Minibinder variants against a Giardia ubiquitin-conjugating enzyme

The target was the ubiquitin-conjugating enzyme E2 from Giardia intestinalis.

Target sequence: MSISRLQSEFKRLQLMPPRYMFVDFDGIDLSEWEICMIGPASSPYEACLFHVHLSIGREYPISPPTITFNSRILHPNISDRGLVCPNLVNKDWTHTMGIQDLMELLQDILLTPRMEKAYLMDICAARLYASDVRALTQEMAKMSS

Starting minibinder sequence: MSPEAKRLAKLLRMAKEASEAGDQEGKDVILKALKKNLGLDIGDYSDYTDAELHQIALDAIRSM

The two are predicted to dock like this:
């Protein structure tokens, strides 16, 4: 684990957060990250507030973090227990990438779920997204109220 | 300050920064998130200082 790299990433993300999201912890334990994220406009997740956890392994940045939504979410690429599909996280990961790239990936998949079979983690959510996005949006709205 | 108040203050600052940058879509989504998740229906924050935003966050948490 490269602590100095993680320290630099944390400081940069505190000063210049990506759109709709920010680091939501004190930066003391850099192996366990908390991120707050707002669902993007024009998606079933619009205006939803999500709490996301990153578990940073010893091989970072060779291996990407494990990503878990601690908030309830119905999404094709996220399991019913909140695990973001590891195949999707690993797909294009390289050691030059970082936490901000993963945060941007999360926004991308909220906007455009990946419907390839290898990336599906919640079949019920996938069917709902493919056939009845309005119902998915309504279910997400119920979870936020 | 509580973790909830810190989070709310960051959301308010993000809305202010989006407004100052002319990012109307970003501002609208953040304001919608504040209303939907926290019941907070507040207008344009572009003229508020960080101290005022912090106080707004504290007041909103206390009213919950």
């Amino acid at each position: 684990m490269s602590i100095s790299r993680l320290q630099s990433e944390f400081k940069r993300l505190q000063l210049m957060p990506p759109r709709y999201m920010f680091v939501d912890f004190d930066g003391i334990d850099l192996s366990e990250w908390e991120i707050c994220m707002i669902g993007p406009a024009s998606s079933p997740y619009e205006a939803c507030l999500f709490h996301v956890h990153l578990s940073i392994g010893r091989e970072y940045p060779i291996s990407p973090p494990t990503i878990t939504f601690n908030s309830r979410i119905l999404h094709p690429n996220i399991s019913d227990r909140g695990l973001v599909c590891p195949n999707l996280v690993n797909k294009d990961w390289t050691h030059t990438m970082g936490i901000q790239d993963l945060m941007e990936l999360l926004q991308d998949i909220l906007l455009t779920p990946r419907m390839e079979k290898a990336y599906l983690m919640d079949i019920c959510a996938a069917r709902l997204y493919a056939s009845d996005v309005r119902a998915l949006t309504q279910e997400m709205a119920k979870m936020s109220s | 300050m509580s973790p909830e108040a810190k989070r709310l203050a960051k959301l308010l600052r993000m809305a202010k920064e989006a407004s100052e940058a002319g990012d109307q879509e970003g501002k609208d989504v953040i304001l919608k998130a504040l209303k939907k998740n926290l019941g907070l229906d507040i207008g344009d924050y572009s003229d508020y200082t960080d101290a005022e935003l912090h106080q707004i966050a504290l007041d909103a948490i206390r009213s919950m």

All structures and binding outcomes here were predicted by computer, and none was measured.

Round 1. The first mutation was E25Y, in helix 2 of the binder. Glu25 had formed a salt bridge with target Arg19 and rested against target Ala41. Relative to the running best, at this point the starting design, E25Y was predicted to disfavor complex formation. Tyr25 lay against target Tyr20 instead. Elsewhere, binder Val29 lost touch with target Ala41, and binder Asn37 gained a hydrogen bond to the backbone of target Leu49. The new contacts probably did not repay the loss of a charge pair, and the mutation was dropped.

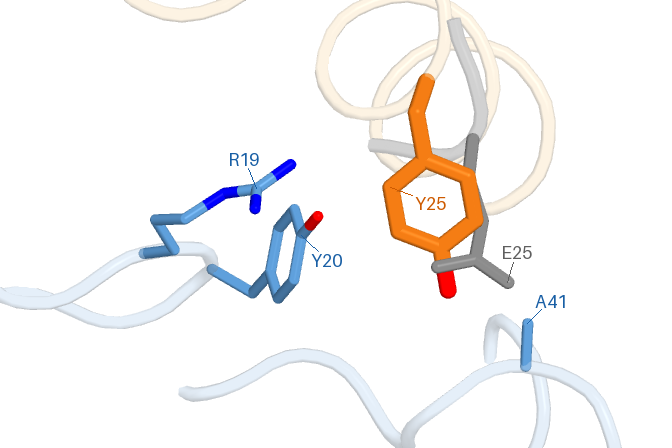
E25Y near target Arg19, Tyr20 and Ala41, with the old side chain in gray, the new one in orange and the target's residues in blue. Each close-up shows one of several predicted models, with close polar atoms joined by dashes; the description keeps to bonds found in a majority of the models.

Round 2. M14I changed a helix 1 methionine that had lain against the rings of target Tyr20 and Phe22. The binder bearing M14I was predicted to stick to the target less well than the running best. Ile14 kept only the Phe22 contact, and binder Glu25 and Val29 both came away from target Ala41, although binder Asn37 again bonded to the backbone of target Leu49. A shorter, branched side chain may have been unable to span both rings as flexible methionine did.

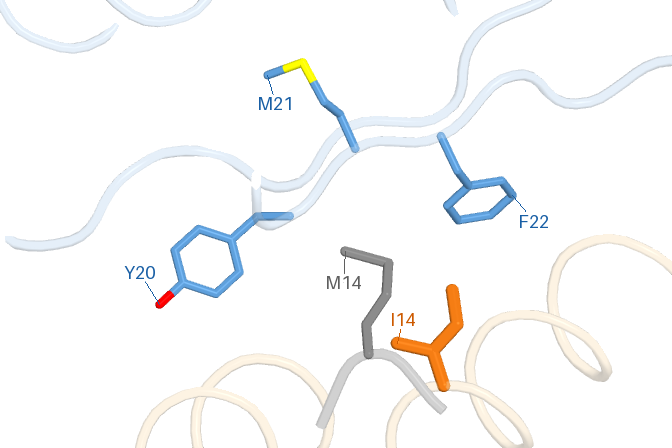
M14I beside target Tyr20, Met21 and Phe22.

Round 3. R7N replaced a helix 1 arginine that had touched target Phe22, Cys36 and His51 and formed a salt bridge with target Asp24. Relative to the running best, R7N made the design a poorer predicted binder. Asn7 only grazed target Phe22, Asp24, Leu49 and His51. A short polar amide may have been a poor match for this largely nonpolar patch, where it found no hydrogen-bond partner.

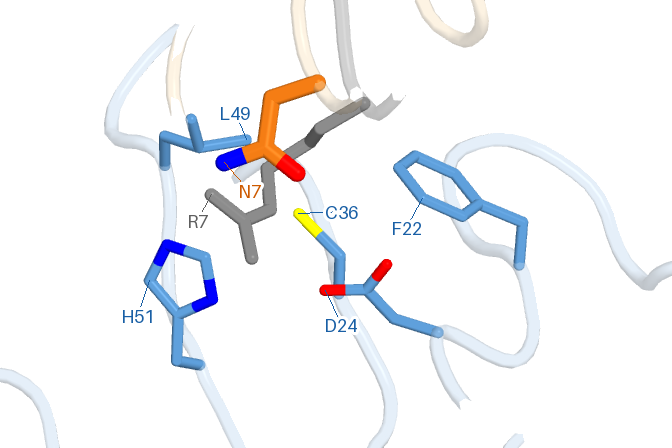
R7N with target Phe22, Asp24, Cys36, Leu49 and His51.

Round 4. R7E+E25W altered both binder Arg7, the salt-bridge partner of target Asp24, and binder Glu25, the partner of target Arg19. This variant's computed grip on the target was far looser than that of the running best. The binder could not be placed reliably, so no new contacts could be read. Removing both charge pairs and bringing an acid near target Asp24 were plausible causes, but the two mutations' shares could not be separated.

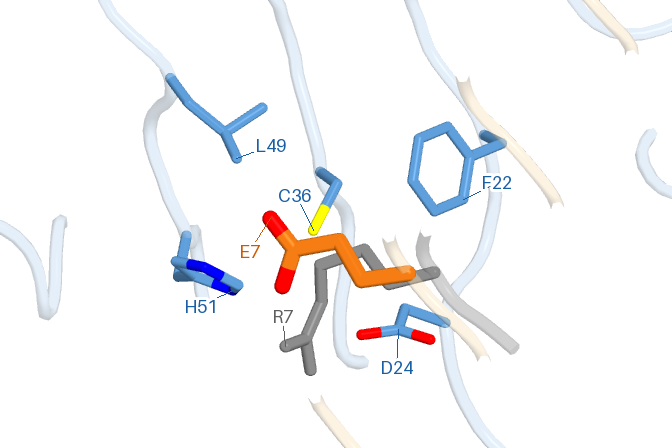
R7E with target Phe22, Asp24, Cys36, Leu49 and His51.

Round 5. R7V put a small hydrophobic residue in place of the arginine that had contacted target Phe22, Asp24, Cys36 and His51. The predicted change in binding was essentially none, and the starting design remained the running best. Val7 made only glancing contact with target Phe22, Asp24, Cys36 and Leu49, so the contacts did not explain the tolerance. The result suggested that this salt bridge was dispensable, and that asparagine's polarity had mattered more than its short reach.

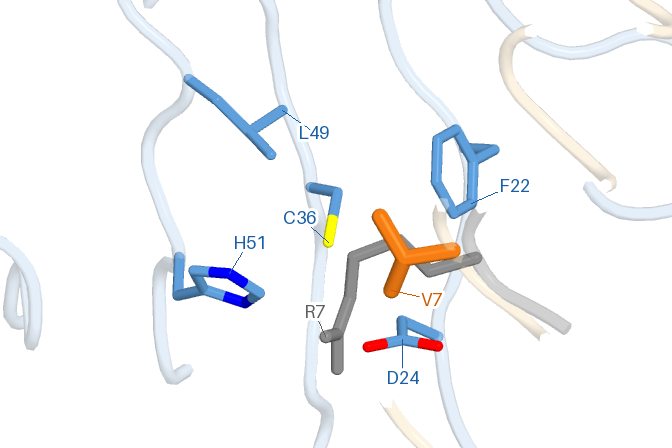
R7V facing target Phe22, Asp24, Cys36, Leu49 and His51.

Round 6. D23E lengthened an acid in the binder loop before helix 2, where Asp23 had paired with target Arg19. The binder bearing D23E was expected to adhere worse than the running best. Glu23 found no lasting partner, binder Glu25 lost its own salt bridge to target Arg19, and binder Glu25 and Val29 both lost contact with target Ala41. With the charge unchanged, the likely cause was geometry: one extra methylene seemed to upset the arrangement of both acids around the arginine.

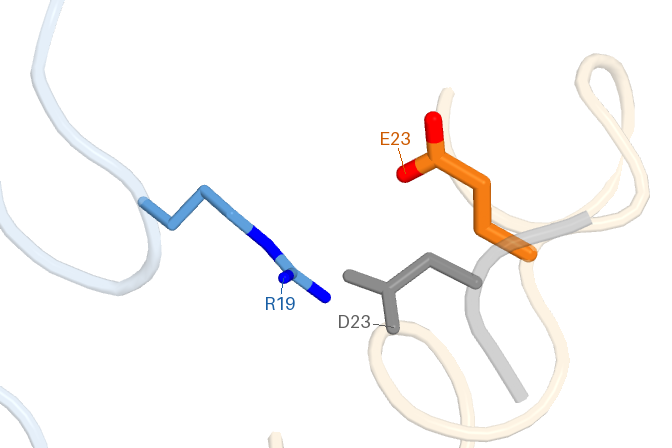
D23E near target Arg19.

Round 7. R7H+E25Q exchanged the binder's partners for target Asp24 and Arg19 for polar, largely uncharged residues. Relative to the running best, the pair seemed in the prediction to disfavor complex formation. His7 touched target Phe22 and Cys36, and Gln25 stayed against target Ala41, but neither formed a salt bridge. Binder Ile30 gained a contact with target Tyr20, and binder Asn37 a hydrogen bond to the backbone of target Leu49. Given E25Y and R7V, the lost charge at position 25 was a reasonable suspect, though neither mutation was tested alone.

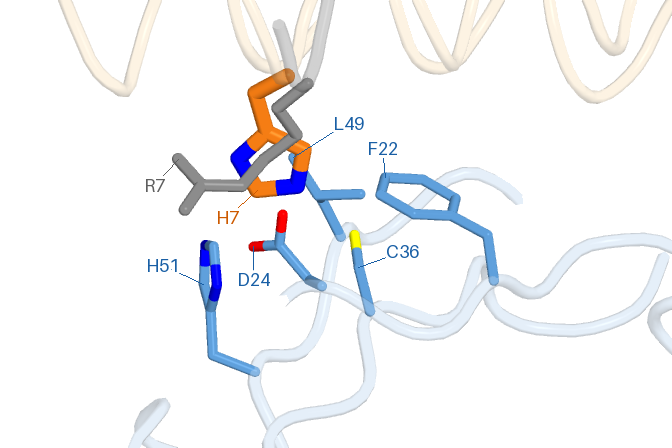
R7H with target Phe22, Asp24, Cys36, Leu49 and His51.

Round 8. R7Y+M14L changed two helix 1 residues that shared target Phe22. Arg7 had also reached target Asp24, Cys36 and His51, and Met14 had reached target Tyr20. The pair made the design a poorer modelled binder than the running best. Tyr7 lay against target Phe22, Cys36, Leu49 and His51, while binder Lys10 took up a salt bridge with target Asp24. Leu14 touched target Met21 and Phe22 but no longer Tyr20. That loss echoed M14I and may have contributed, although a cost from Tyr7 could not be excluded.

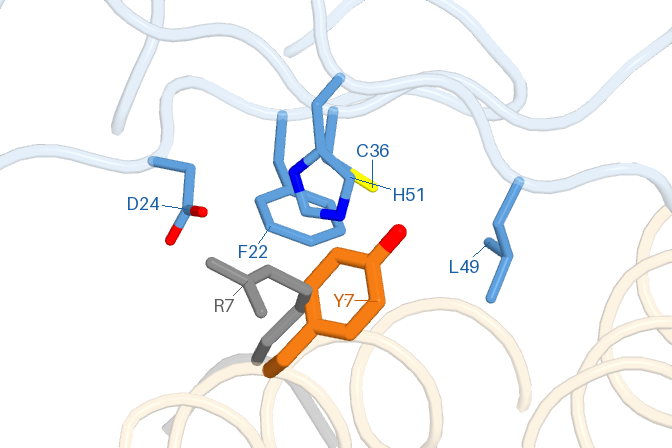
R7Y beside target Phe22, Asp24, Cys36, Leu49 and His51.

Round 9. G26L added a side chain in helix 2, where Gly26 had only brushed target Arg19 and Tyr20. The G26L variant's predicted grip on the target was tighter than before, and it became the running best. Leu26 nestled against both target residues. Binder Glu25 gained a hydrogen bond to target Tyr20 and binder Arg7 added packing against target Asp24, while binder Ala33 lost contact with target Ile38. Leucine probably filled space beside the tyrosine ring and the arginine's aliphatic stem, and it may also have steadied the helix better than glycine.

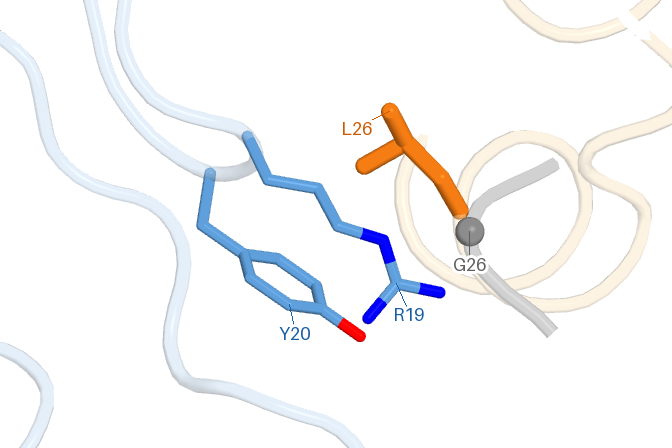
G26L next to target Arg19 and Tyr20.

Round 10. K10E+I30M was made on the G26L design. Lys10, in helix 1, had lain on target Phe22 and hydrogen-bonded to the backbone of target Val23, while Ile30, in helix 2, only lightly touched target Ile38 in this background. The computed change in binding was a decrease. Glu10 kept the Phe22 contact without the hydrogen bond, and Met30 merely grazed target Arg19. Binder Leu11 came away from target Phe22 and Leu49, and binder Glu25 lost its bond to target Tyr20. Glutamate's inability to donate a hydrogen bond may have mattered, but either mutation could have disturbed the packing.

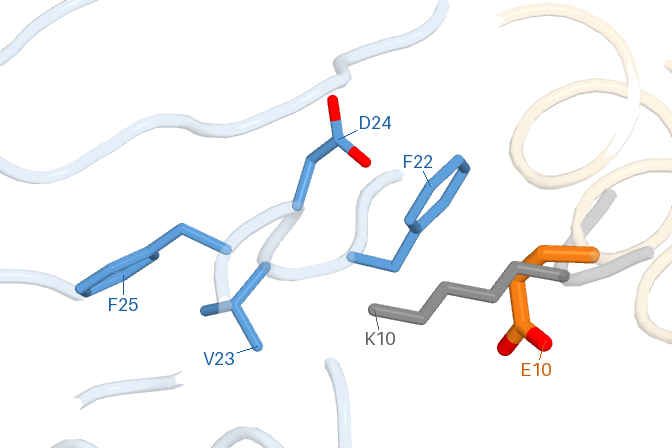
K10E with target Phe22, Val23, Asp24 and Phe25.

Round 11. V29R replaced a helix 2 valine that had sat against target Tyr20 and Ala41. Relative to the running best, V29R was predicted to disfavor complex formation strongly. Arg29 kept the Ala41 contact and hydrogen-bonded to the backbone of target Gly39, but gave up Tyr20. Binder Leu11 lost target Ile38, while binder Arg7 gained a hydrogen bond to target His51. Fitting a long, charged side chain into a site suited to a compact nonpolar one probably cost much more than the new bonds returned.

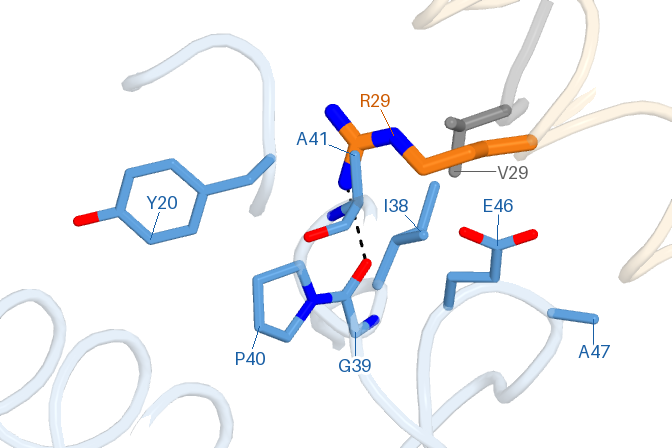
V29R among target Tyr20, Ile38, Gly39, Pro40, Ala41, Glu46 and Ala47.

Round 12. K10R kept the positive charge of the binder residue that had contacted target Phe22 and the backbone of target Val23. The binder bearing K10R was predicted to stick about as well as the running best, and the mutation was not carried forward. Arg10 still lay on Phe22 but lacked the backbone hydrogen bond. That bond therefore seemed inessential, and its loss alone was unlikely to explain round 10.

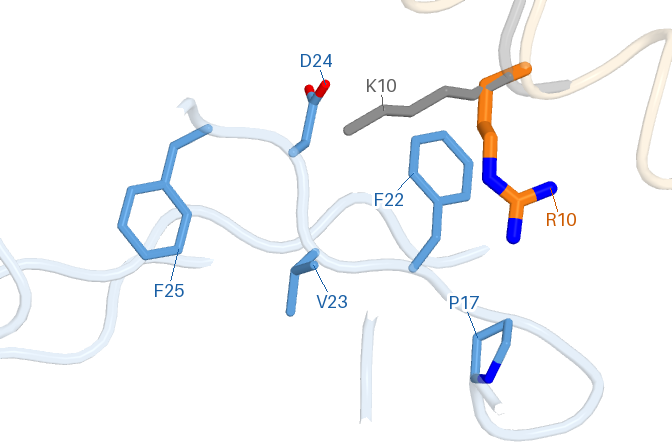
K10R with target Pro17, Phe22, Val23, Asp24 and Phe25.

Round 13. D23S removed the charge from the binder loop residue that had formed a salt bridge with target Arg19. Relative to the running best, D23S gave a poorer predicted binder. Ser23 scarcely reached Arg19, and binder Glu25 lost its hydrogen bond to target Tyr20. Together with D23E, this suggested that the position needed both the charge and the short length of aspartate.

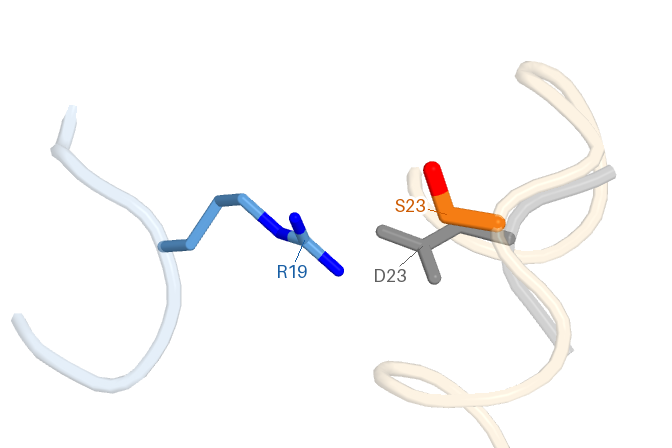
D23S near target Arg19.

Round 14. S63R changed a serine in helix 3, near the binder's C terminus, that had made no persistent contact with the target. The variant's modelled grip was neither appreciably tighter nor looser than before. Arg63 had no steady partner on the target either, which probably explained the lack of effect. The G26L design remained the running best.

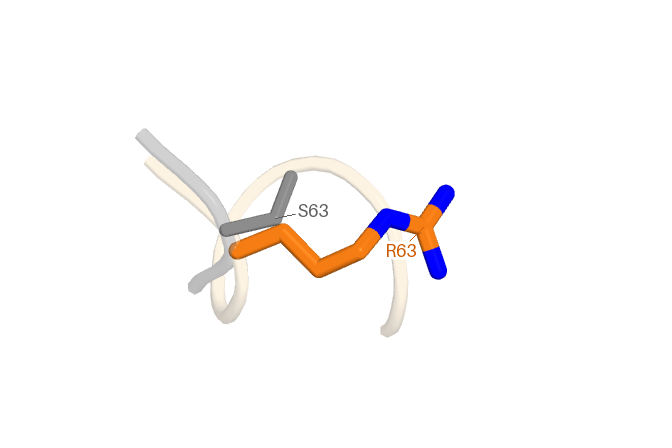
S63R, with no target residue near enough to be drawn.

Round 15. I30V+L38Y changed two helix 2 residues: Ile30 had just brushed target Ile38, and Leu38 had made no stable target contact. The predicted change in binding was an increase, and both mutations joined G26L in the running best. Val30 settled against target Ile38, Tyr38 reached target Leu49, and binder Met14 gained a contact with target Met21. The smaller valine may have allowed a closer fit while the tyrosine ring extended the nonpolar interface, but neither could be credited separately.

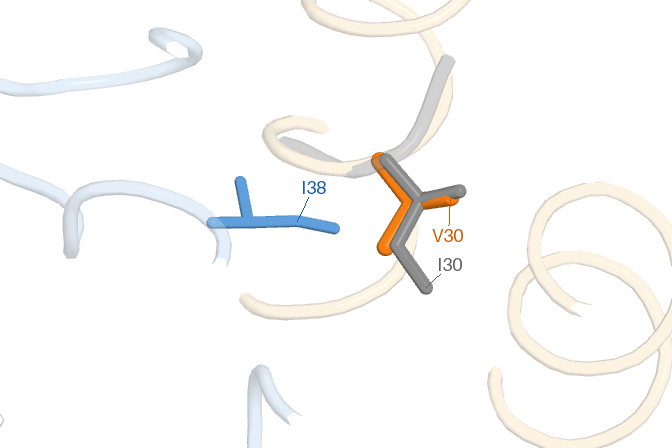
I30V beside target Ile38.

Round 16. Y45I replaced a tyrosine in a binder loop that had no lasting contact with the target. Relative to the running best, Y45I was predicted to favor complex formation, and it was kept. Ile45 made no steady target contact either, so the interface contacts did not explain the gain. An indirect effect on the loop's shape or the binder's own packing was possible.

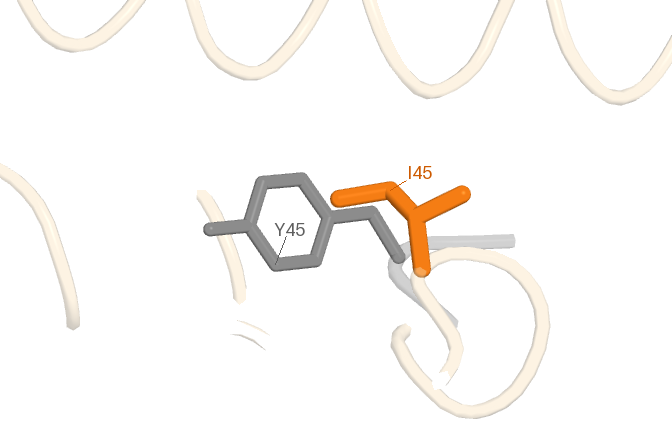
Y45I, with no target residue close enough to be shown.

The best design overall carried G26L+I30V+L38Y+Y45I. Its predicted binding was far better than that of the starting design, and its interface was modelled with confidence.

Final sequence: MSPEAKRLAKLLRMAKEASEAGDQELKDVVLKALKKNYGLDIGDISDYTDAELHQIALDAIRSM

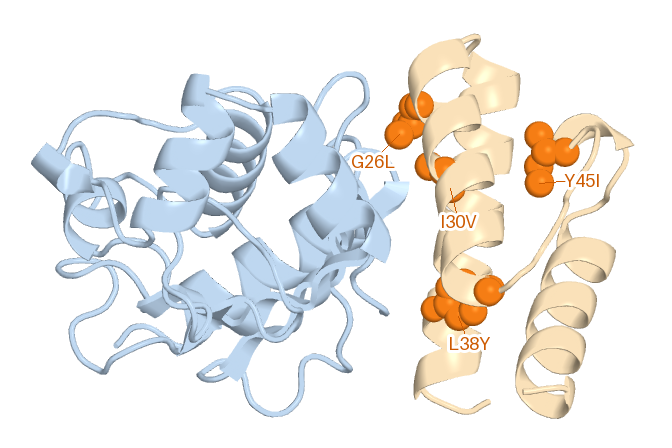
The whole final complex, with the target in pale blue, the binder in pale orange and the side chains that differ from the start as orange spheres.

The predictions favored a binder that laid two helices across a nonpolar surface formed by target Tyr20, Phe22, Ile38 and Leu49. On binder helix 1, Leu11 and the long, flexible Met14 covered this surface. On helix 2, the favored choices were leucine over glycine at 26, compact valine at 29, and Val30 with Tyr38 as a pair. At the edge, the predictions favored two binder acids around target Arg19, aspartate at 23 and glutamate at 25. Binder Lys32 paired with target Glu46, and binder Asn37 bonded to the backbone of target Ala47, though these two, like Leu11, were never varied.

Binder positions 7 and 10 allowed some latitude, with arginine or valine at 7 and lysine or arginine at 10. Away from the interface, isoleucine was preferred to tyrosine at 45 for reasons that remained unclear. The predictions argued against asparagine at 7, isoleucine at 14, a longer or uncharged residue at 23, and variants lacking the acid at 25. They argued most strongly against arginine at 29 and against an acid at 7 combined with tryptophan at 25.